# Nanobody mutations against ribosomal protein bS6, variant by variant

The target is small ribosomal subunit protein bS6.

Target sequence: MRHYEVMVILDPDLEERAVSPLIETFLAVVRNGGGKVEKVDTWGRRRLSYEINKKPEGIYSVIDINATPDVVKELDRQLNLNESVLRTKVLRPETH

Starting nanobody, numbered sequentially along the chain: EVQLVESGGGLVQAGGSLRLSCVASGIIISRNVMAWYRQPPGNERDWVATIYLGLTAYADSVKGRFTVSRDNAKNTLYLQMNSLEPEDTATYYCWDLKRNIWGQGTLVTVSS

The two are predicted to dock like this:
């Protein structure tokens, strides 16, 4: 088990009430793989990007999890296949 | 044209069970994020459950009592509701999350 930080940028056209249910649905990948969701921090609609992001807006959510690398790979894979997910970034907060 | 039609609502005593159905046309529900929401009298619509491929998620208030499922051959979404409580009284809606399309709703009344 390792700590990961997963940043998810969602389609800004999503209904606000859909954001948490969508995220919770993908987090089933973590629960089914024996991982644990530590924190979900949704920042709402933002104009700023942490990466070189050319989109004017997106719905940003940052998720802290403890899971195996394979579970995180599967989460990232599932997220990237969904058309409502614009971008993901998987980080390990540990030093390089 | 995409349509979602809910059914199965009614009056039930506390502790009872109901199964709701949502028949879809114009979309293939097995490929979409589908959800159940409910609107208690005088309140806004609250999330109940979501299904996407093999993944499901539930609101804390219904976890362990409600089960979302689908029948791909019938293009139908189900919500099995057990151990019903008066606070479950609401109009229940089926929702296609991506297209933001709602059904007309089906009323569930749970009496004490």
């Amino acid at each position: 088990m390792r700590h990961y930080e997963v940043m998810v940028i969602l389609d800004p056209d999503l209904e606000e009430r859909a954001v948490s249910p969508l995220i919770e649905t993908f987090l089933a990948v973590v629960r089914n793989g024996g991982g644990k969701v530590e924190k979900v921090d949704t920042w709402g609609r933002r104009r700023l990007s942490y990466e070189i992001n050319k989109k004017p807006e997106g719905i940003y959510s940052v998720i802290d999890i403890n899971a195996t690398p394979d579970v995180v790979k599967e989460l990232d894979r599932q997220l990237n296949l969904n058309e409502s997910v614009l971008r993901t970034k998987v980080l390990r907060p540990e030093t390089h | 044209e995409v349509q979602l039609v809910e059914s199965g609502g009614g009056l039930v005593q506390a502790g009872g069970s109901l199964r709701l159905s949502c028949v879809a046309s114009g979309i293939i529900i097995s490929r979409n994020v589908m959800a159940w929401y409910r609107q208690p009298p005088g309140n806004e619509r609250d999330w109940v459950a979501t299904i996407y491929l093999g993944l499901t998620a539930y609101a804390d208030s219904v976890k362990g009592r409600f089960t979302v499922s689908r029948d791909n051959a019938k293009n139908t979404l189900y919500l099995q509701m057990n151990s019903l409580e008066p606070e479950d009284t609401a109009t229940y809606y089926c929702w296609d999350l991506k297209r933001n399309i709602w059904g007309q709703g089906t009323l569930v009344t749970v009496s004490s």

Every structure and every effect described here was computed from models and interface scores; none was measured in an experiment.

## Variant 1: Tyr52 to Phe

Tyr52 is in CDR2 of the nanobody. In the starting design its ring lies against the target's Phe26, and it hydrogen-bonds to the target's Asn82. The mutation keeps the ring and removes the hydroxyl.

The variant is inferior by the score, so the starting design remains the running best. Phe52 still covers Phe26 and now also touches Leu81 and Asn82, while the binder's Leu55 swaps Ala28 for Gln78. The likely cost is the lost hydrogen bond to Asn82, which a phenylalanine side chain cannot make.

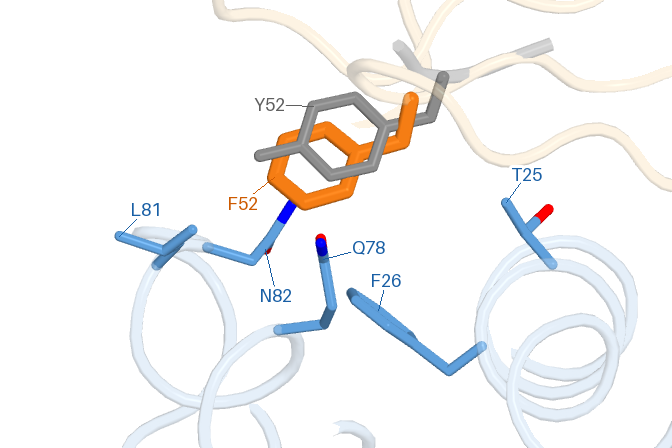
Tyr52 to Phe, old side chain in gray and new one in orange, with the target's Phe26, Leu81 and Asn82 among the residues in blue. Here and below, any dashes link polar atoms that lie close in one sampled model; the text counts only contacts that most of the models share.

## Variant 2: Tyr52 to Met, Leu53 to Ile, Leu55 to Val, Leu97 to Phe

Three of these mutations are in CDR2 and one is in CDR3. Tyr52 has the contacts described above. Leu53 only grazes Gln78, Leu55 covers Thr25, Phe26, Ala28 and Val29, and Leu97 in CDR3 sits on Ala18 and Leu22.

Together they are predicted to be strongly damaging, and the running best is unchanged. The model does not settle on a trustworthy placement for this variant, so there are no new contacts to interpret. One plausible factor is that Met52 cannot replace the tyrosine's hydrogen bond, but the four mutations can't be separated.

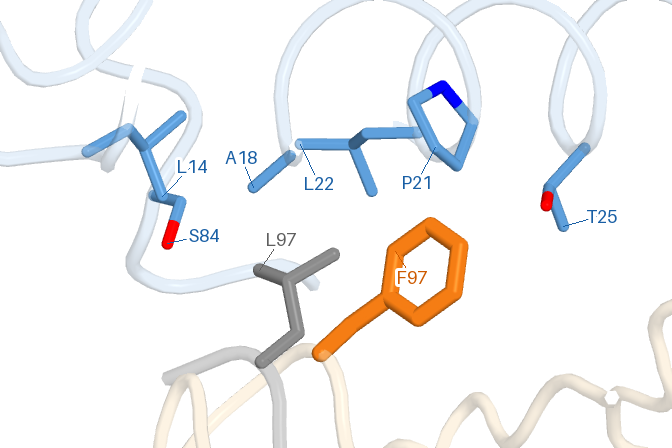
Leu97 to Phe, shown with the target's Ala18, Leu22 and neighboring residues.

## Variant 3: Thr50 to Tyr, Tyr52 to Phe, Leu55 to Ala, Lys98 to Arg

Thr50, in CDR2, touches the target's Thr25. Tyr52 and Leu55 keep the roles already given, and Lys98, in CDR3, lies along Glu83. The set makes position 50 much larger, trims position 55 and keeps the positive charge at 98.

The variant comes out far behind in the prediction, and the running best stands. Again the modelled pose is too uncertain to read. Tyr52 to Phe alone costs less than this, so the other mutations, or the combination, probably add to the loss. Shrinking Leu55, which touches four target residues, is one candidate.

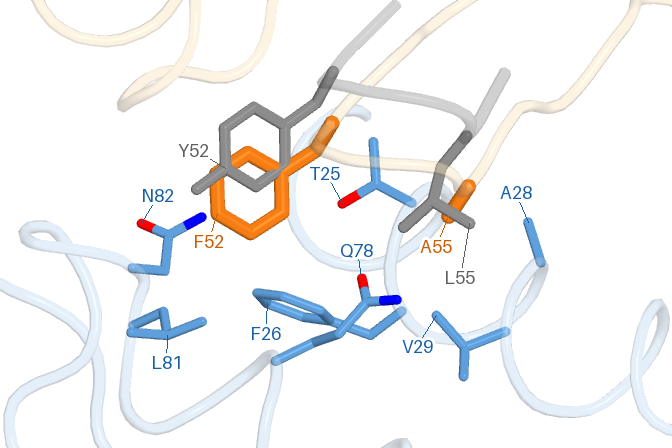
Tyr52 to Phe and Leu55 to Ala, drawn near the target's Phe26, Ala28, Val29 and Asn82.

## Variant 4: Ala57 to Ser

Ala57 closes the CDR2 stretch, with its small side chain against the target's Glu24 and Thr25. Serine is only slightly larger, but it brings a hydroxyl.

For so small a change, the predicted loss is large, and the running best is kept. Ser57 still touches Glu24 and gains a hydrogen bond to Thr25. Elsewhere, the binder's Trp47 lets go of Glu24 and Tyr52 loses its hydrogen bond to Asn82. Those losses point the right way, but the contacts don't fully explain a drop of this size.

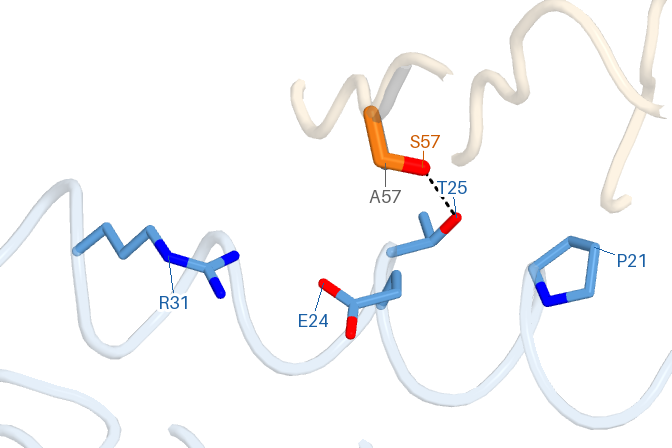
Ala57 to Ser, with the target's Pro21, Glu24 and Thr25.

## Variant 5: Trp95 to Lys

Trp95 is at the start of CDR3, where its broad ring system rests on the target's Glu15 and Ala18. Lysine replaces that surface with a flexible chain carrying a positive charge.

This variant is superior by the score and becomes the running best, so Lys95 is carried forward. Lys95 forms a salt bridge with Glu15. Thr50 gains a hydrogen bond to Thr25 and contact with Pro21, and Val33 reaches Thr25. In exchange, Tyr52 loses its bond to Asn82, Asn100 loses its bond to Glu15, and Ala57 leaves Thr25. The new pairing of opposite charges probably helps.

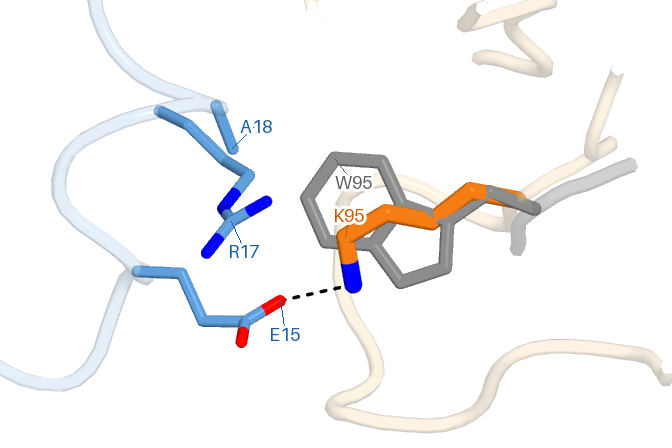
Trp95 to Lys, beside the target's Glu15, Arg17 and Ala18.

## Variant 6: Leu55 to Asn, Thr56 to Trp, Leu97 to Tyr, Arg99 to His

In the running best, Leu55 covers Phe26, Ala28 and Val29, and Leu97 covers Ala18, Pro21 and Leu22. Thr56 brushes the target's Ala28 and Arg31, while Arg99 in CDR3 brushes Glu15.

The combination is expected to hurt badly, and Lys95 stays in the running best without these additions. Asn55 gains a hydrogen bond to Gln78 but gives up Phe26 and Val29. Trp56 still makes only light contact, Tyr97 loses Pro21, and His99 has no lasting contact. Putting a polar side chain at 55, beside nonpolar residues, is a likely contributor, though not an isolated one.

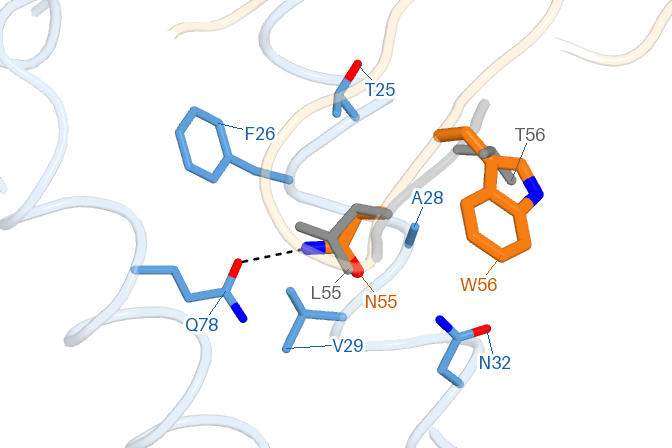
Leu55 to Asn and Thr56 to Trp, near the target's Thr25, Phe26, Ala28 and Gln78.

## Variant 7: Val33 to Thr, Tyr52 to Asn, Ala57 to Asn, Lys95 to Asn

Val33, in CDR1, touches the target's Leu22 and Thr25. Tyr52 now contacts only Phe26, Ala57 only Glu24, and Lys95 holds its salt bridge with Glu15. All four mutations bring in uncharged polar side chains.

The predicted loss is large, and the running best does not move. The model gives no dependable pose. Asn95 carries no charge to pair with Glu15, and Asn52 has no ring to lay on Phe26. Either could contribute, but the variant does not show which mutation matters most.

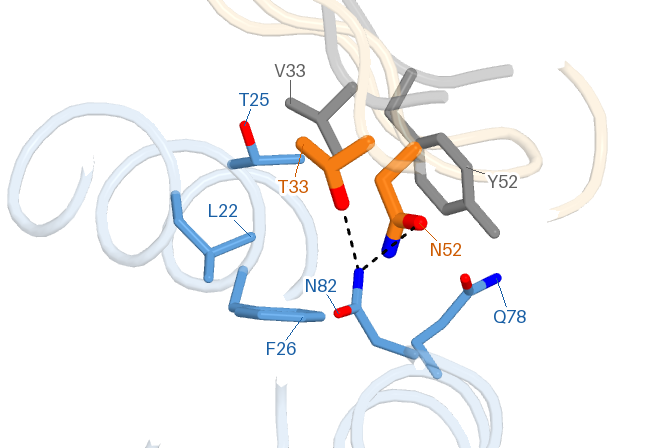
Val33 to Thr and Tyr52 to Asn, with the target's Leu22, Thr25, Phe26 and Asn82.

## Variant 8: Val33 to Leu, Tyr52 to His, Ala57 to Tyr, Leu97 to Trp

The same running best is altered at 33, 52 and 57 again, this time with different side chains, and at Leu97, which covers Ala18, Pro21 and Leu22. Three of the four replacements are larger than what they replace; histidine at 52 is smaller and more polar than tyrosine.

The variant is far inferior by the score and is set aside. Its placement on the target is unreliable in the model, so the reason has to stay tentative. The added bulk, especially tyrosine in place of the small Ala57, may not fit the existing arrangement.

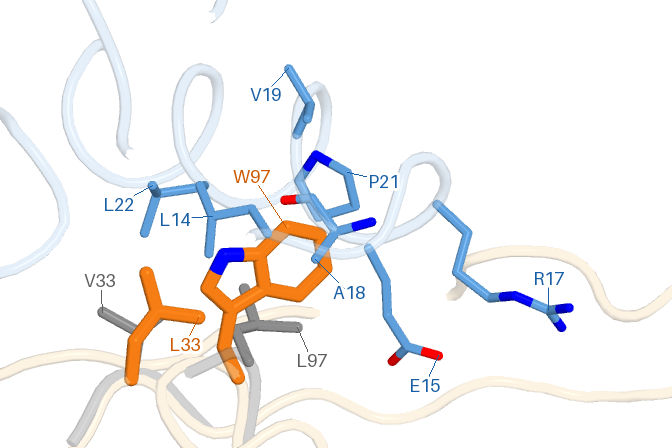
Val33 to Leu and Leu97 to Trp, the variant laid onto the earlier design's pose, with the target's Ala18, Pro21 and Leu22.

## Variant 9: Asn32 to His, Val33 to Thr, Tyr52 to Phe, Lys95 to Trp

Asn32, in CDR1, has no lasting contact with the target. Val33 touches Leu22 and Thr25, Tyr52 touches Phe26, and Lys95 pairs with Glu15. The last mutation restores the tryptophan of the starting design.

This variant comes out ahead in the prediction, and all four mutations enter the running best. Thr33 keeps Leu22 and gains a hydrogen bond to Asn82. Phe52 spreads over Phe26, Leu81 and Asn82, Trp95 covers Glu15, Arg17 and Ala18, and His32 grazes Glu83. Leu53 also reaches Leu81.

Phe52 alone was a predicted loss in the starting design. A reasonable inference is that Thr33 now supplies a hydrogen bond to Asn82 that Phe52 cannot, but the credit belongs to the group.

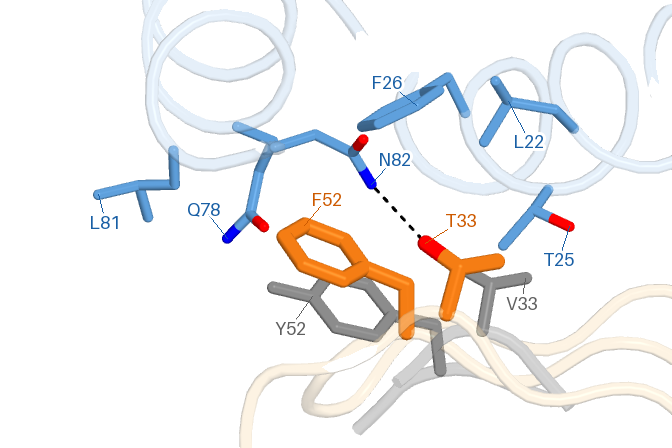
Val33 to Thr and Tyr52 to Phe, with the target's Leu22, Phe26, Leu81 and Asn82.

## Variant 10: Asn100 to Phe

Asn100, late in CDR3, touches the target's Glu15 and hydrogen-bonds to it. Phenylalanine is larger and has no polar group in its side chain.

The mutation is predicted to be damaging, and the running best keeps Asn100. Phe100 still touches Glu15, but the hydrogen bond is gone. Nearby, Lys98 gains a hydrogen bond to the backbone of Glu83 and Leu97 gains Leu22, while the binder's Asp96 comes close to Glu83, which has the same charge. A nonpolar ring is probably a poor partner for the charged Glu15.

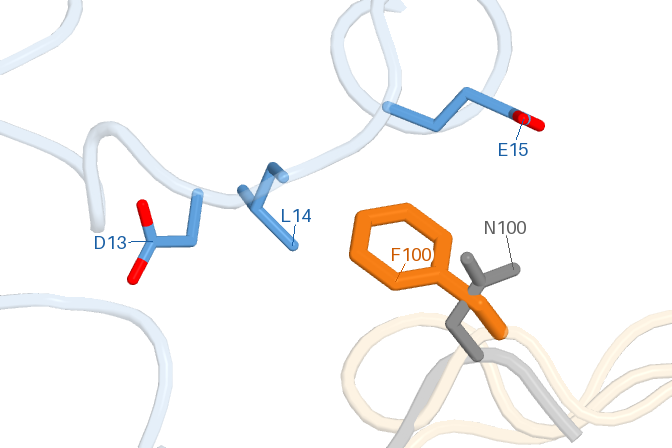
Asn100 to Phe, with the target's Asp13, Leu14 and Glu15.

## Variant 11: Arg31 to Ala, Thr50 to Asp, Leu55 to Gln, Leu97 to Phe

The binder's Arg31, in CDR1, just brushes Leu81. Thr50 touches Thr25, Leu55 covers Phe26, Val29 and Gln78, and Leu97 rests on Ala18.

As a set, these mutations fall far behind the running best, which is retained. No reliable pose emerges, so the contacts cannot settle the cause. Gln55 would place a polar group where leucine meets Phe26 and Val29, which is a plausible part of the loss.

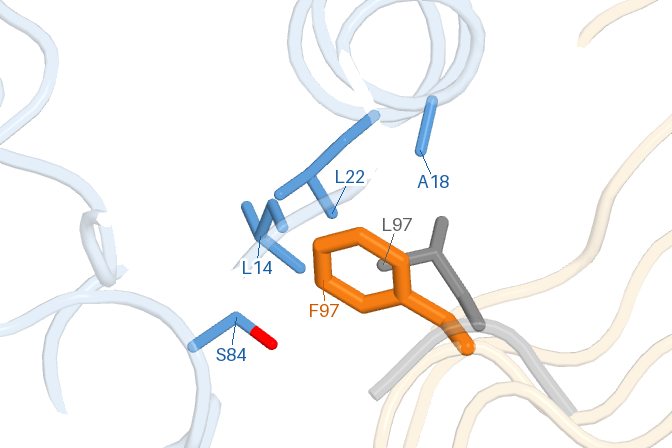
Leu97 to Phe, the variant laid onto the earlier design's pose, with the target's Leu14, Ala18 and Leu22.

## Variant 12: Arg31 to Asn

Here Arg31 changes alone. Its only link to the target is the light brush against Leu81, and asparagine is shorter and uncharged.

The mutation is predicted to be tolerated: the score is about level with the running best, which keeps Arg31. Asn31 has no steady contact with the target. The original arginine was contributing little contact, so there was probably little to lose.

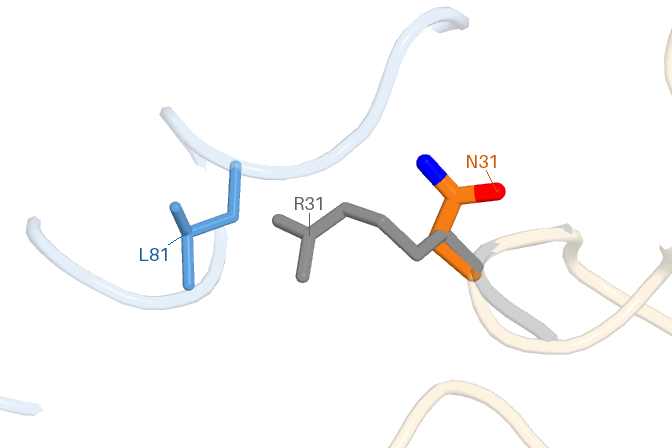
Arg31 to Asn, with the target's Leu81.

## Variant 13: Leu53 to Phe, Thr56 to Ala, Lys98 to Leu, Arg99 to His

Leu53 touches Leu81, and Thr56 grazes Thr25 and Ala28. The two CDR3 positions are the charged ones: Lys98 forms a salt bridge with the target's Asp11 and lies along Glu83, while Arg99 forms a salt bridge with Glu83.

The combination is expected to hurt a great deal, and the running best holds. Phe53 keeps Leu81 and Ala56 keeps its light contacts. Leu98 touches Asp11, Leu14 and Glu83, but without a salt bridge, and His99 only grazes Glu83. Thr50 also loses Thr25, and Leu55 loses Phe26. Losing both salt bridges to an acidic area is a likely contributor.

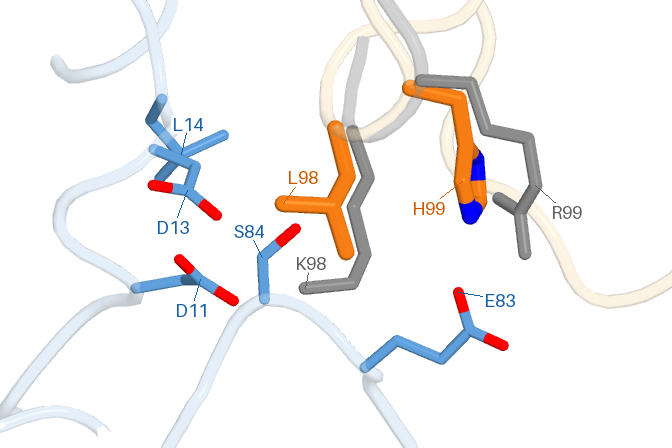
Lys98 to Leu and Arg99 to His, with the target's Asp11, Leu14 and Glu83.

## Variant 14: Arg99 to Ile

This variant tests position 99 by itself, replacing the arginine that pairs with Glu83 with a nonpolar, uncharged side chain.

A loss is predicted, and Arg99 stays in the running best. Ile99 makes no lasting contact with the target. Because this is the only mutation, the result can be tied to the position: the positive charge facing Glu83 appears to be useful.

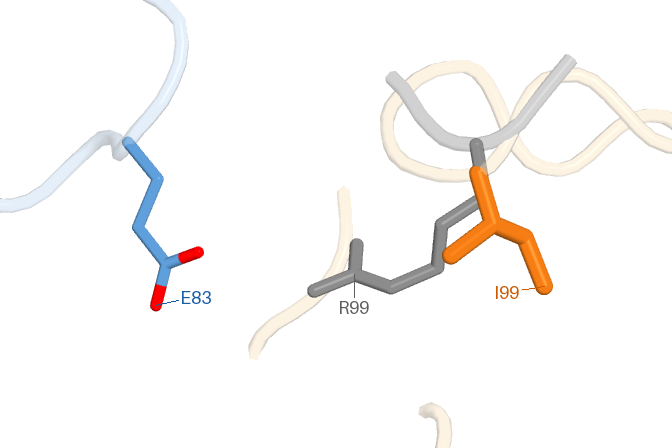
Arg99 to Ile, with the target's Glu83.

## Variant 15: Arg31 to Asn, His32 to Asn, Thr33 to Val, Phe52 to Tyr

Three of these mutations restore residues of the starting design. Arg31 and His32 make only light contacts, with Leu81 and Glu83. Thr33 touches Leu22 and bonds to Asn82, while Phe52 covers Phe26, Leu81 and Asn82.

The variant is far inferior by the score, and the running best keeps its own residues. Tyr52 recovers a hydrogen bond to Asn82 as Val33 gives one up. Leu53 loses Leu81, and Lys98 loses its salt bridge with Asp11.

Since Arg31 to Asn alone is roughly neutral, the loss probably comes mainly from reverting 32, 33 and 52, individually or together.

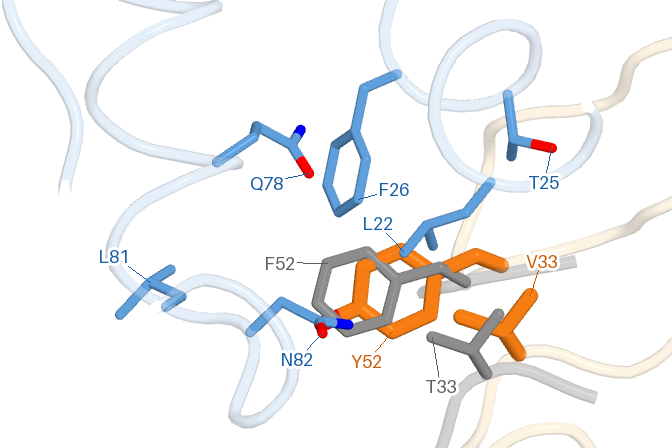
Thr33 to Val and Phe52 to Tyr, with the target's Leu22, Phe26, Leu81 and Asn82.

## Variant 16: Phe52 to Asn, Ala57 to Leu, Leu97 to Ile, Lys98 to Arg

Phe52 has its three contacts, Ala57 touches Glu24 and Thr25, Leu97 touches Ala18, and Lys98 pairs with Asp11. Two of the changes are conservative in character: leucine to isoleucine and lysine to arginine.

Even so, the predicted loss is large, and the running best is unchanged. The modelled pose can't be trusted in detail. Asn52 would put a polar side chain next to Phe26 and Leu81 in place of an aromatic ring, a likely but unproven source of trouble.

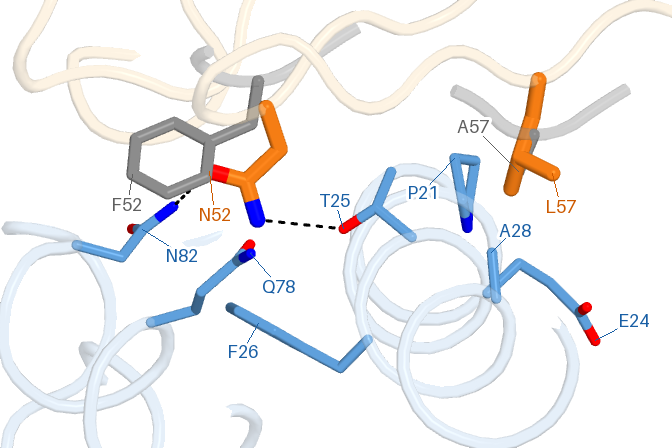
Phe52 to Asn and Ala57 to Leu, with the target's Glu24, Thr25, Phe26 and Asn82.

## Variant 17: Arg31 to Ala, Thr50 to Gln, Phe52 to Met, Leu53 to Tyr

Arg31 grazes Leu81, Thr50 touches Thr25, Phe52 covers Phe26, Leu81 and Asn82, and Leu53 touches Leu81. Three neighboring CDR2 positions, or nearly so, therefore change at once.

The set is predicted to be highly damaging, and the running best remains. With no confident placement, the model offers no replacement contacts. Methionine is nonpolar but lacks the flat ring that faces Phe26, which may account for part of the result.

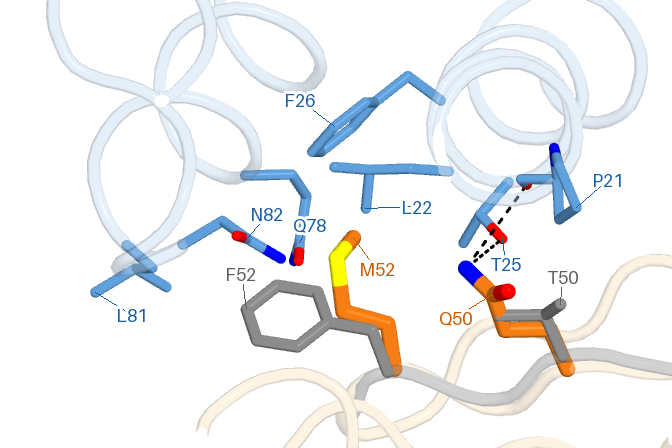
Thr50 to Gln and Phe52 to Met, with the target's Thr25, Phe26, Leu81 and Asn82.

## Variant 18: Thr50 to Pro

Thr50 now changes alone. Its one contact in the running best is with the target's Thr25.

The prediction shows no meaningful difference, so the running best keeps Thr50. Pro50 touches both Pro21 and Thr25. Leu55 gains Thr25 but loses Phe26, and Ala57 loses Thr25. These small gains and losses seem to offset one another.

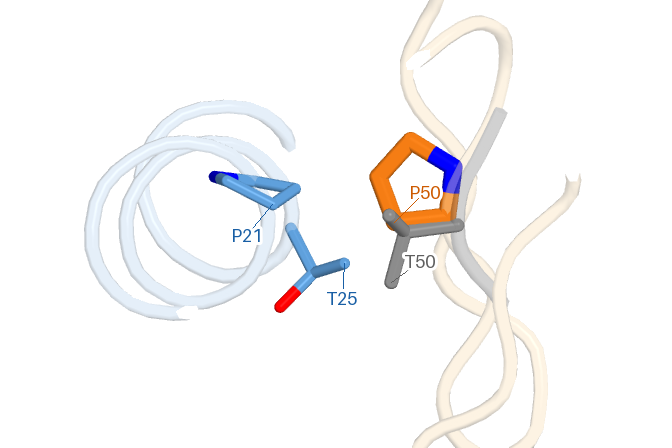
Thr50 to Pro, with the target's Pro21 and Thr25.

## The best design overall

The overall best is variant 9. It differs from the starting design at three positions, with His32, Thr33 and Phe52; Trp95 is the original residue. It is far superior to the start by the score, and its modelled interface is confident.

Final nanobody: EVQLVESGGGLVQAGGSLRLSCVASGIIISRHTMAWYRQPPGNERDWVATIFLGLTAYADSVKGRFTVSRDNAKNTLYLQMNSLEPEDTATYYCWDLKRNIWGQGTLVTVSS

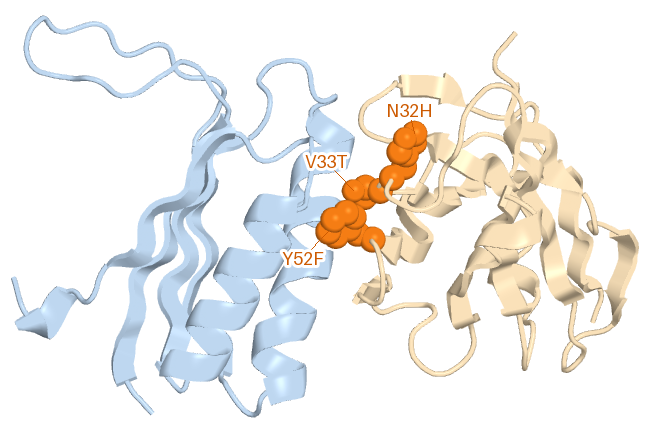
The whole final complex, target in pale blue and nanobody in pale orange, with the side chains that differ from the start as orange spheres.

## What this target wants from a binder

The predictions favor a nonpolar CDR2 surface over the target's Phe26, Val29 and Leu81. Phe52, Leu53 and Leu55 provide it, and every variant that changes 53 or 55 ranks far behind, though always with other mutations present. Phe52 is favored alongside Thr33 and His32, not by itself. Thr33 adds a hydrogen bond to Asn82 while still touching Leu22.

Position 57 favors alanine: serine alone carries a large predicted loss, and the larger residues tried there fail in combinations. Position 50 is more forgiving, since proline does about as well as threonine, and Arg31 can become asparagine at little predicted cost.

In CDR3, the acidic residues Asp11, Glu15 and Glu83 favor positive or hydrogen-bonding partners. Arg99 and Asn100 are each supported by a single-mutation variant, while the case for Lys98 rests on its contacts and on mixed variants. Leu97 suits the area around Ala18, and no replacement tried there succeeds, again only in combinations. Position 95 depends on its surroundings: lysine improves the starting design, yet the best design has tryptophan.

What to avoid, then, is polar side chains at 52 and 55 facing the nonpolar patch, any change at Ala57, and nonpolar replacements at 99 and 100. The framework residues Tyr37, Trp47 and Trp102 also contact the target, but they were never varied, so their importance remains untested.